Designing a minibinder against EcfA2

The target is EcfA2, the ATP-binding protein of an energy-coupling factor transporter from Myroides, and the binder is a helical chain of 74 residues. Every structure and binding effect here comes from computation, not measurement.

Target: MSHQFQLDSLIHQIDNRTLLHGVCLSAKTTDIIGIVGSNGTGKSTLLNILFGAIKATQIFIRVDNQVILNRHKLNKYFSYKPQFLMFPPNLKVKDLFTLEQLTSTPFLNYLDLKIKELSTGEQQFLQTLYVLNLPQPFCLLDEPFAAISPIMQEQLMAIIQDKSQDKCIILVDHYHDLLAKICTKQFQLTQGNLLQITH

Starting design: MNLFFKFLEIFQKFWDQIDSEKWKKLMKKFNEAIEAIDKNDDDDDDDDDDAEEAAELEILEELFEEFMEEQEKK

Structure prediction before any mutation:
């Protein structure tokens, strides 16, 4: 199933400052969109607005040519992986994943382990995988490569590329070289503007 | 989903107490509540975003209170 969205003229103000100055972004199934920028430029805010967790000052968004007026309906189309550790520490991996979902990962023998027994990098990897397995057609990943080992970064990149066959994936990170390897389009968020980076 | 993120905000002070059994009960209740909201609200495109958010938060707060009552019985 193919899906697309179009974001036009996203303006967002925090206090008396304009953080996003008319951001435009279009993407569709099979796209892997990479967004780079310094901390504090609004990358996480942009993702949270698309997810519907933050109310934009001004936004116009279409999903599959339908205008979305109620931001709380955005979570029907967009999933979100936050930067912070999101799993309850006393859950077991099998409470969150099936064996089939872990087959191609280093976590196949981890089903009976509690989340708190995992490293931060292992938890970050599983959080990205969890969100990628959700049914939403657009997947928002906030720094999915942070704190994970180079070996696990390569494995995660392969998973993201595989999942993009059925999803549109939008990620923010500061690993320019990793993003260049997997992204179909890359943008820089600077001074509130989203600018496409040419190949 | 958005619900999972809101769930974290409400339950964070009890986050360490959530085990597999509590998680299954909580997720079942959340899914049932969200299905009820989506079914009732699909035909009302004129709803204020703030009003819909308040209804979702009220449902999540009720689930939190029920969860707390179950904790006290044990």
């Amino acid at each position: 199933m193919s899906h697309q969205f179009q974001l036009d003229s996203l303006i967002h103000q925090i206090d008396n400052r304009t953080l996003l100055h008319g951001v435009c972004l279009s993407a569709k199934t099979t796209d892997i969109i990479g967004i780079v920028g310094s901390n504090g430029t609004g990358k996480s805010t942009l993702l949270n607005i698309l997810f519907g967790a933050i109310k934009a000052t001004q936004i116009f968004i279409r999903v599959d040519n339908q205008v979305i007026l109620n931001r709380h309906k955005l979570n029907k189309y967009f999933s979100y992986k936050p930067q912070f550790l999101m799993f309850p520490p006393n859950l077991k991996v099998k409470d969150l994943f099936t064996l089939e979902q872990l087959t191609s990962t280093p976590f196949l023998n981890y089903l009976d382990l509690k989340i708190k027994e995992l490293s931060t990098g292992e938890q970050q990897f599983l959080q990205t995988l969890y969100v990628l397995n959700l049914p939403q057609p657009f997947c928002l990943l906030d720094e999915p490569f942070a704190a994970i080992s180079p070996i696990m970064q390569e494995q995660l990149m392969a998973i993201i590329q595989d999942k993009s066959q059925d999803k549109c994936i939008i990620l923010v990170d500061h690993y320019h070289d990793l993003l260049a390897k997997i992204c179909t389009k890359q943008f820089q968020l600077t001074q509130g503007n989203l600018l496409q980076i040419t190949h | 989903m958005n619900l999972f993120f809101k769930f974290l905000e409400i339950f964070q002070k009890f986050w360490d107490q959530i085990d597999s059994e509590k998680w299954k009960k909580l997720m079942k209740k959340f899914n049932e509540a969200i299905e009820a909201i989506d079914k009732n609200d699909d035909d009302d495109d004129d709803d204020d975003d703030d009003a819909e958010e308040a209804a979702e938060l009220e449902i999540l707060e009720e689930l939190f209170e029920e969860f707390m009552e179950e904790q006290e019985k044990k």

How does the starting design sit? Its N2, F4, F5 and L8 cover a largely hydrophobic target surface that includes F51, Y80, F84 and M86. Binder W15, I18 and W23 gather around target P88. Acidic residues of the second and third helices face target K55, R71, H72 and K76. This design is the first template, the best so far, on which each step is built and against which it is judged.

What happens with F4A/E52Q? Predicted affinity hardly moves, and the template stays. Binder F4 gives up its packing on target M86 and F87, and Q52 keeps neither the hydrogen bond to target N70 nor the contact with H72. Binder W15 now reaches M86, which may compensate.

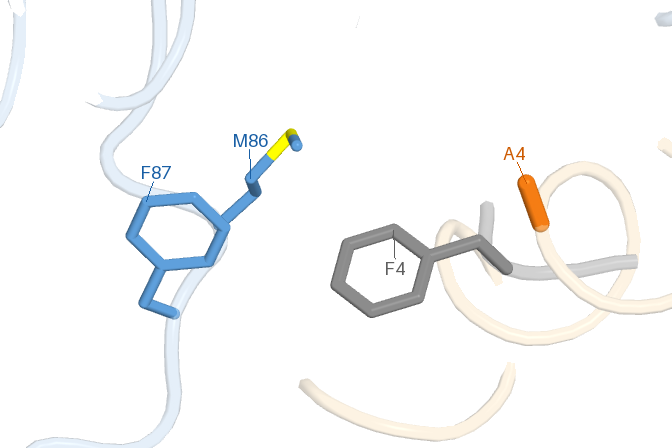
F4A beside target M86 and F87, with the old side chain gray, the new one orange and target residues blue. In every panel, a dashed line is a polar contact in that particular model; the description keeps to bonds found in a majority of the models.

How does N2H/D16R/E53K fare? Predicted affinity falls, and the replacements are dropped. The variant has no reliable placement, so only the old contacts can guide us. Binder E53 pairs with target R71 in the template, and a lysine there could be repelled, though either companion might also be responsible.

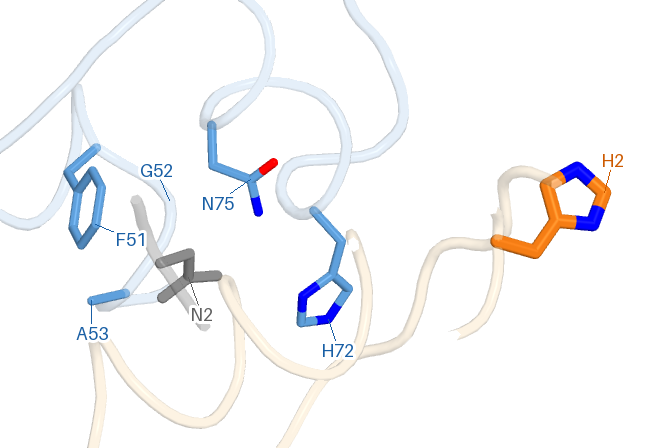
N2H, with the variant laid onto the template's pose, near target F51, G52 and A53.

And W15A/K39D? There is little change in predicted affinity, so the template stands. Alanine only grazes target P88 and P89, where the tryptophan packed, and binder position 39 has no lasting contact either way. The binder shifts, and its F5 leaves target F51 and Y80 for M86, F87 and Y130, perhaps offsetting the missing ring.

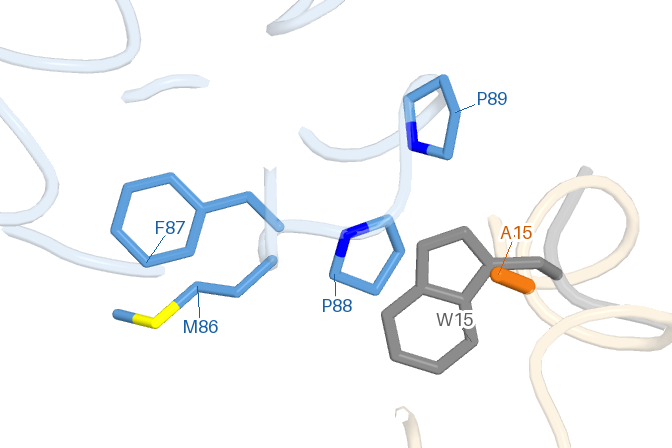
W15A beside target M86, F87, P88 and P89.

What about W15F/E53H? This step lowers predicted affinity and is set aside. No dependable pose emerges. Since the design tolerated alanine at binder position 15, losing the salt bridge from E53 to target R71 is the more tempting explanation, but neither replacement is tested alone.

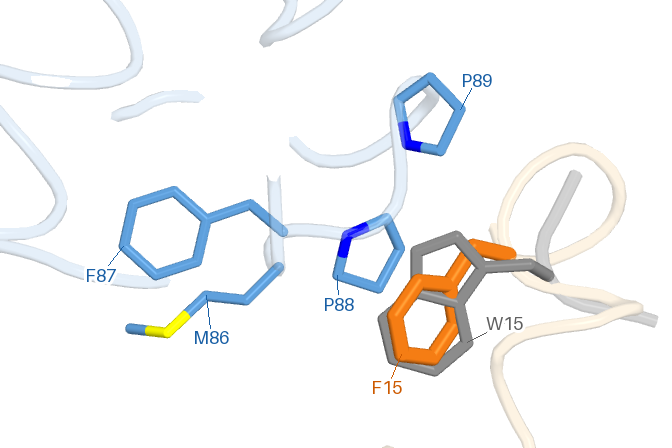
W15F beside target M86, F87, P88 and P89.

Where does F4E/S20A/D41I lead? Predicted affinity stays about level, and nothing is carried forward. Binder E4 only brushes the target around Y80 and F84, and A20 rests against target D95 where serine made a hydrogen bond. Binder I41 packs on target N70 and K73, which the aspartate scarcely reached. Gains and losses may cancel.

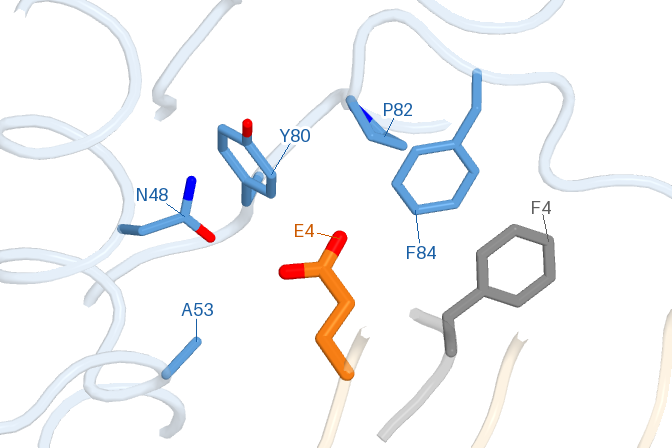
F4E, with the old binder laid onto the new pose, near target Y80, P82 and F84.

What does S20A/D41I/E52V do? Predicted affinity rises sharply, and this becomes the template. Binder A20 again rests on target D95. Binder I41 packs on target N70 and K73 and adds a backbone hydrogen bond to K73, while V52 stays against target H72 without the glutamate's bond to N70. Nonpolar side chains plausibly suit the histidine ring and the lysine's carbon stem. The pose also shifts, letting binder M1 and N2 form hydrogen bonds involving target F51, A53 and R71. This step differs from the previous one in both keeping F4 and adding V52, so no single replacement earns the credit.

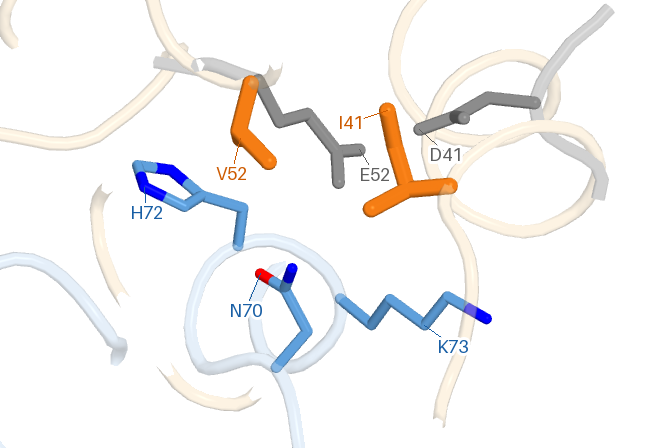
D41I and E52V beside target N70, H72 and K73.

How about N2E/D16E? Predicted affinity drops steeply, and the template is kept. Binder E2 gains a salt bridge with target R71, and E16 hydrogen-bonds to target N90. But the asparagine's bond to the backbone of target F51 disappears, as do binder M1's bonds to A53 and R71. The new contacts seem a poor trade for that anchored chain end.

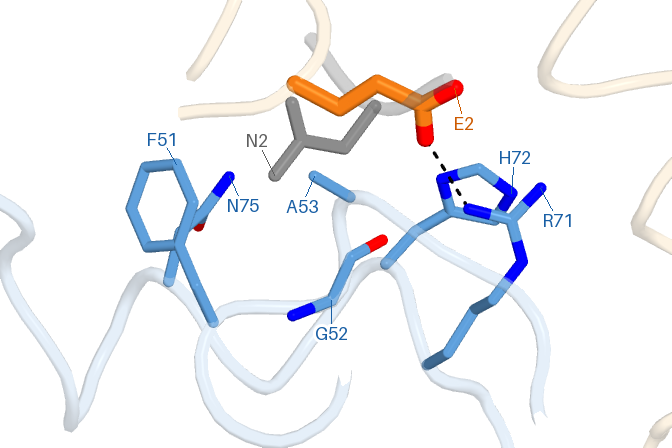
N2E near target F51, G52, A53 and R71.

What comes of Q12V/A20R? Predicted affinity rises, and both replacements enter the template. Binder Q12 only skimmed target F84 and L85, and valine makes no regular contact. Binder R20 lies against target D95, as alanine did. A positive charge beside that aspartate is a reasonable source of the gain, although the contacts at this step do not establish it.

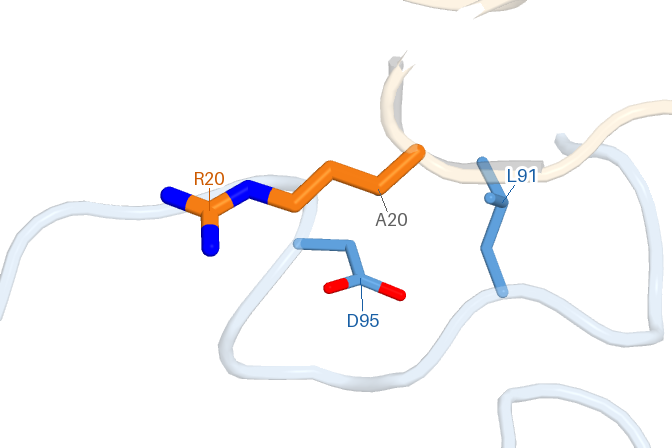
A20R beside target L91 and D95.

And N40F/D45P? Up goes predicted affinity, giving a new template. Neither new residue holds a steady contact with the target. Nearby, binder D38 and D42 form salt bridges with target K73 in place of D43, and I41 reaches target H72, though it loses its backbone bond to K73. Proline may stiffen the binder's loop and reposition its neighbours, but that is inference.

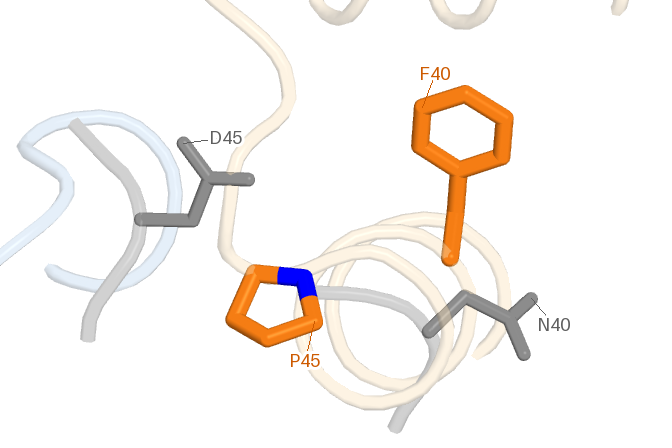
D45P and N40F, with no target residue close enough to be drawn.

What follows from F4E/F5M? A large fall in predicted affinity leaves the template in place. The variant cannot be placed with confidence. In the template both phenylalanines touch target F51, and F5 also spans A53, Y80 and F84. A charge and a flexible chain are probably poor substitutes for rings on this aromatic surface.

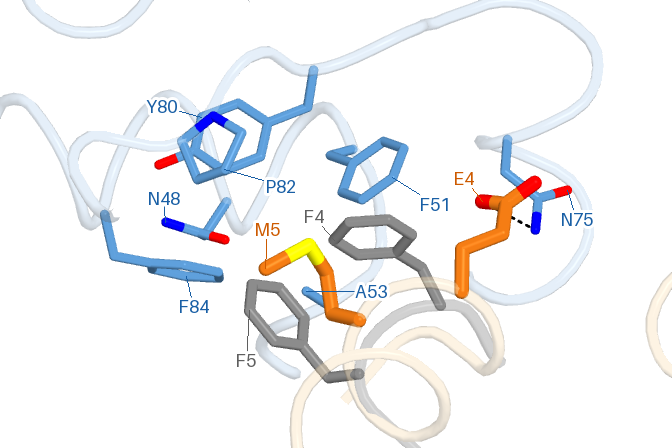
F5M and F4E near target F51, A53, Y80 and F84.

How does M1L/I41V turn out? Predicted affinity falls a long way, and the pair is discarded. Binder L1 makes only glancing contact, without methionine's backbone bonds to target A53 and R71. The shorter V41 keeps target N70 and K73 but loses H72. Both replacements are chemically mild, yet each removes contacts, and either could account for the fall.

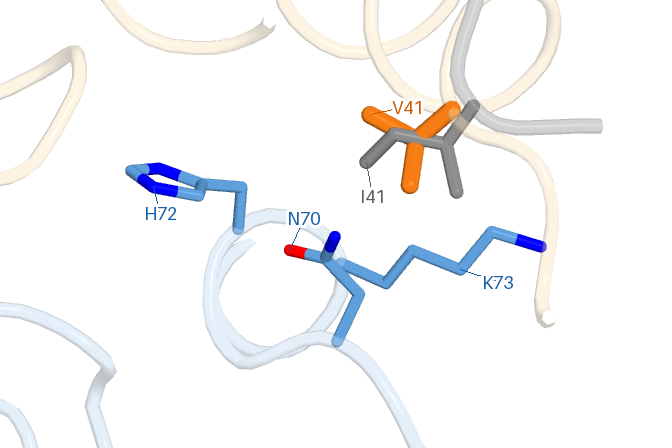
I41V beside target N70, H72 and K73.

What of L8I/W15A? Predicted affinity is much lower, so neither is kept. Binder I8 still packs on target F84. Alanine at 15 retains only target P89, losing the tryptophan's packing on F87 and P88 and its hydrogen bond to the F87 backbone. Binder contacts with target K76 also go. The starting design tolerated W15A with a shift in pose; this template may depend more on the ring, though L8I could contribute.

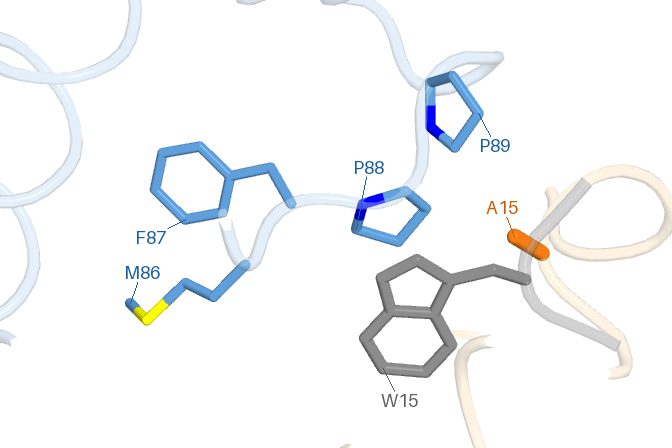
W15A beside target M86, F87, P88 and P89.

Where does F4E/Q17L leave us? With the same template, because predicted affinity falls heavily. Binder position 17 stays clear of the target. Binder E4 still touches target F51 and adds a hydrogen bond to N75, but M1's bond to target R71 and the contacts of I34 and E35 with target K76 vanish. F4E was tolerated in the starting design, so any need for the ring probably belongs to the newer pose.

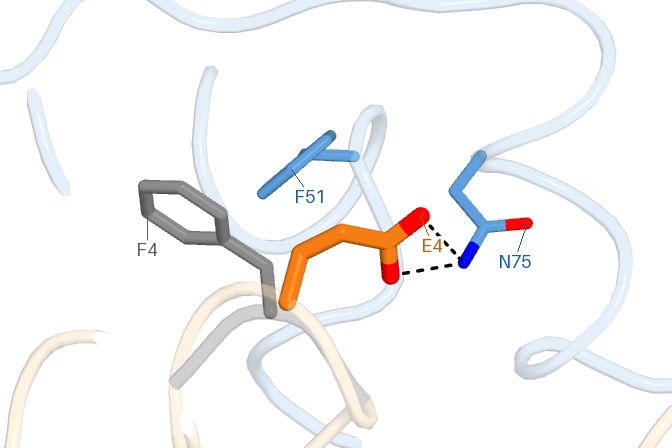
F4E beside target F51 and N75.

What happens with F4E/E9L/W15A? The fall in predicted affinity is again large, and the template holds. No trustworthy pose is found. Binder E9 had no stable contact to lose, so suspicion rests on removing together the rings that cover target F51 and the stretch from F87 to P89.

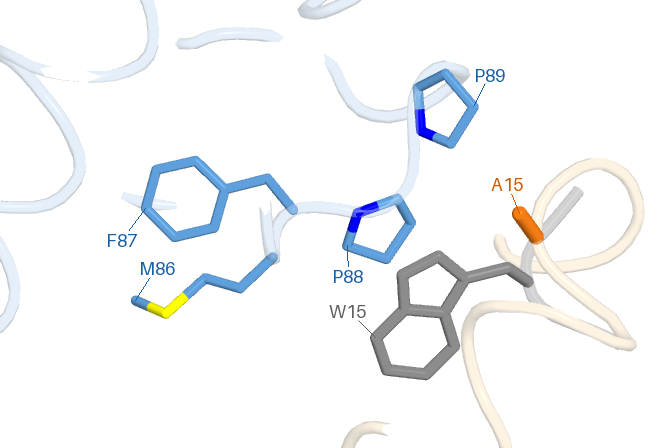
W15A near target M86, F87, P88 and P89.

And D16Y/I18W/E53K? Predicted affinity sinks far below the template's, and the step is not adopted. With the pose uncertain, explanations are tentative. Bulky rings may crowd the site where binder D16 and I18 meet target N90 and P88, while K53 again puts a positive charge where glutamate paired with target R71.

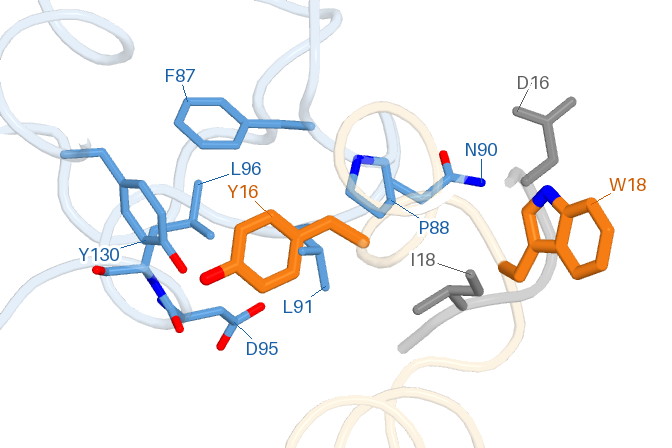
I18W and D16Y, with the variant laid onto the template's pose, near target P88, N90 and L91.

The best design therefore carries Q12V/S20R/N40F/D41I/D45P/E52V. Its predicted affinity is far above that of the start, and its modelled interface is confident.

Final design: MNLFFKFLEIFVKFWDQIDREKWKKLMKKFNEAIEAIDKFIDDDPDDDDDAVEAAELEILEELFEEFMEEQEKK

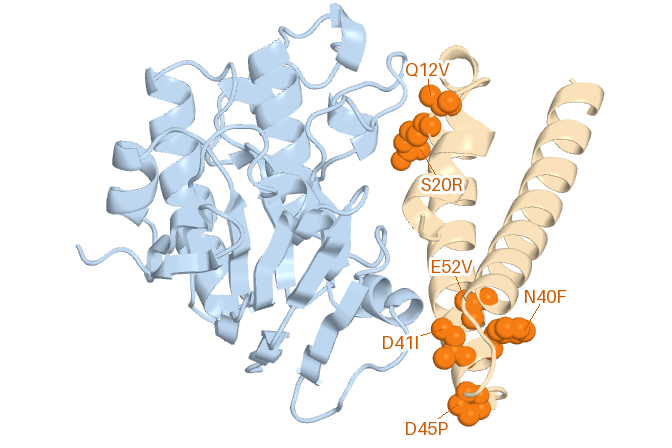
The whole final complex, with the target pale blue, the binder pale orange and side chains that differ from the start as orange spheres.

So what does this target want? The predictions favor aromatic rings at binder positions 4 and 5 against target F51, with F5 and L8 covering F84, and M1 and N2 hydrogen-bonded beside them. Around target P88 they favor the hydrophobic group of W15, I18 and W23, flanked by D16 bonding to target N90 and by R20, which forms a salt bridge with target D95 in the final model.

Along target N70 to K76, they favor nonpolar I41 and V52 against H72, surrounded by acids: binder E35, D38 and D42 for the target's lysines, and D49 and E53 for R71. They weigh against removing the acid at binder position 53, shrinking W15 or charging position 4 in the final pose, and disturbing the first two residues. Because the replacements always come in groups, each of these preferences is an inference from combined changes.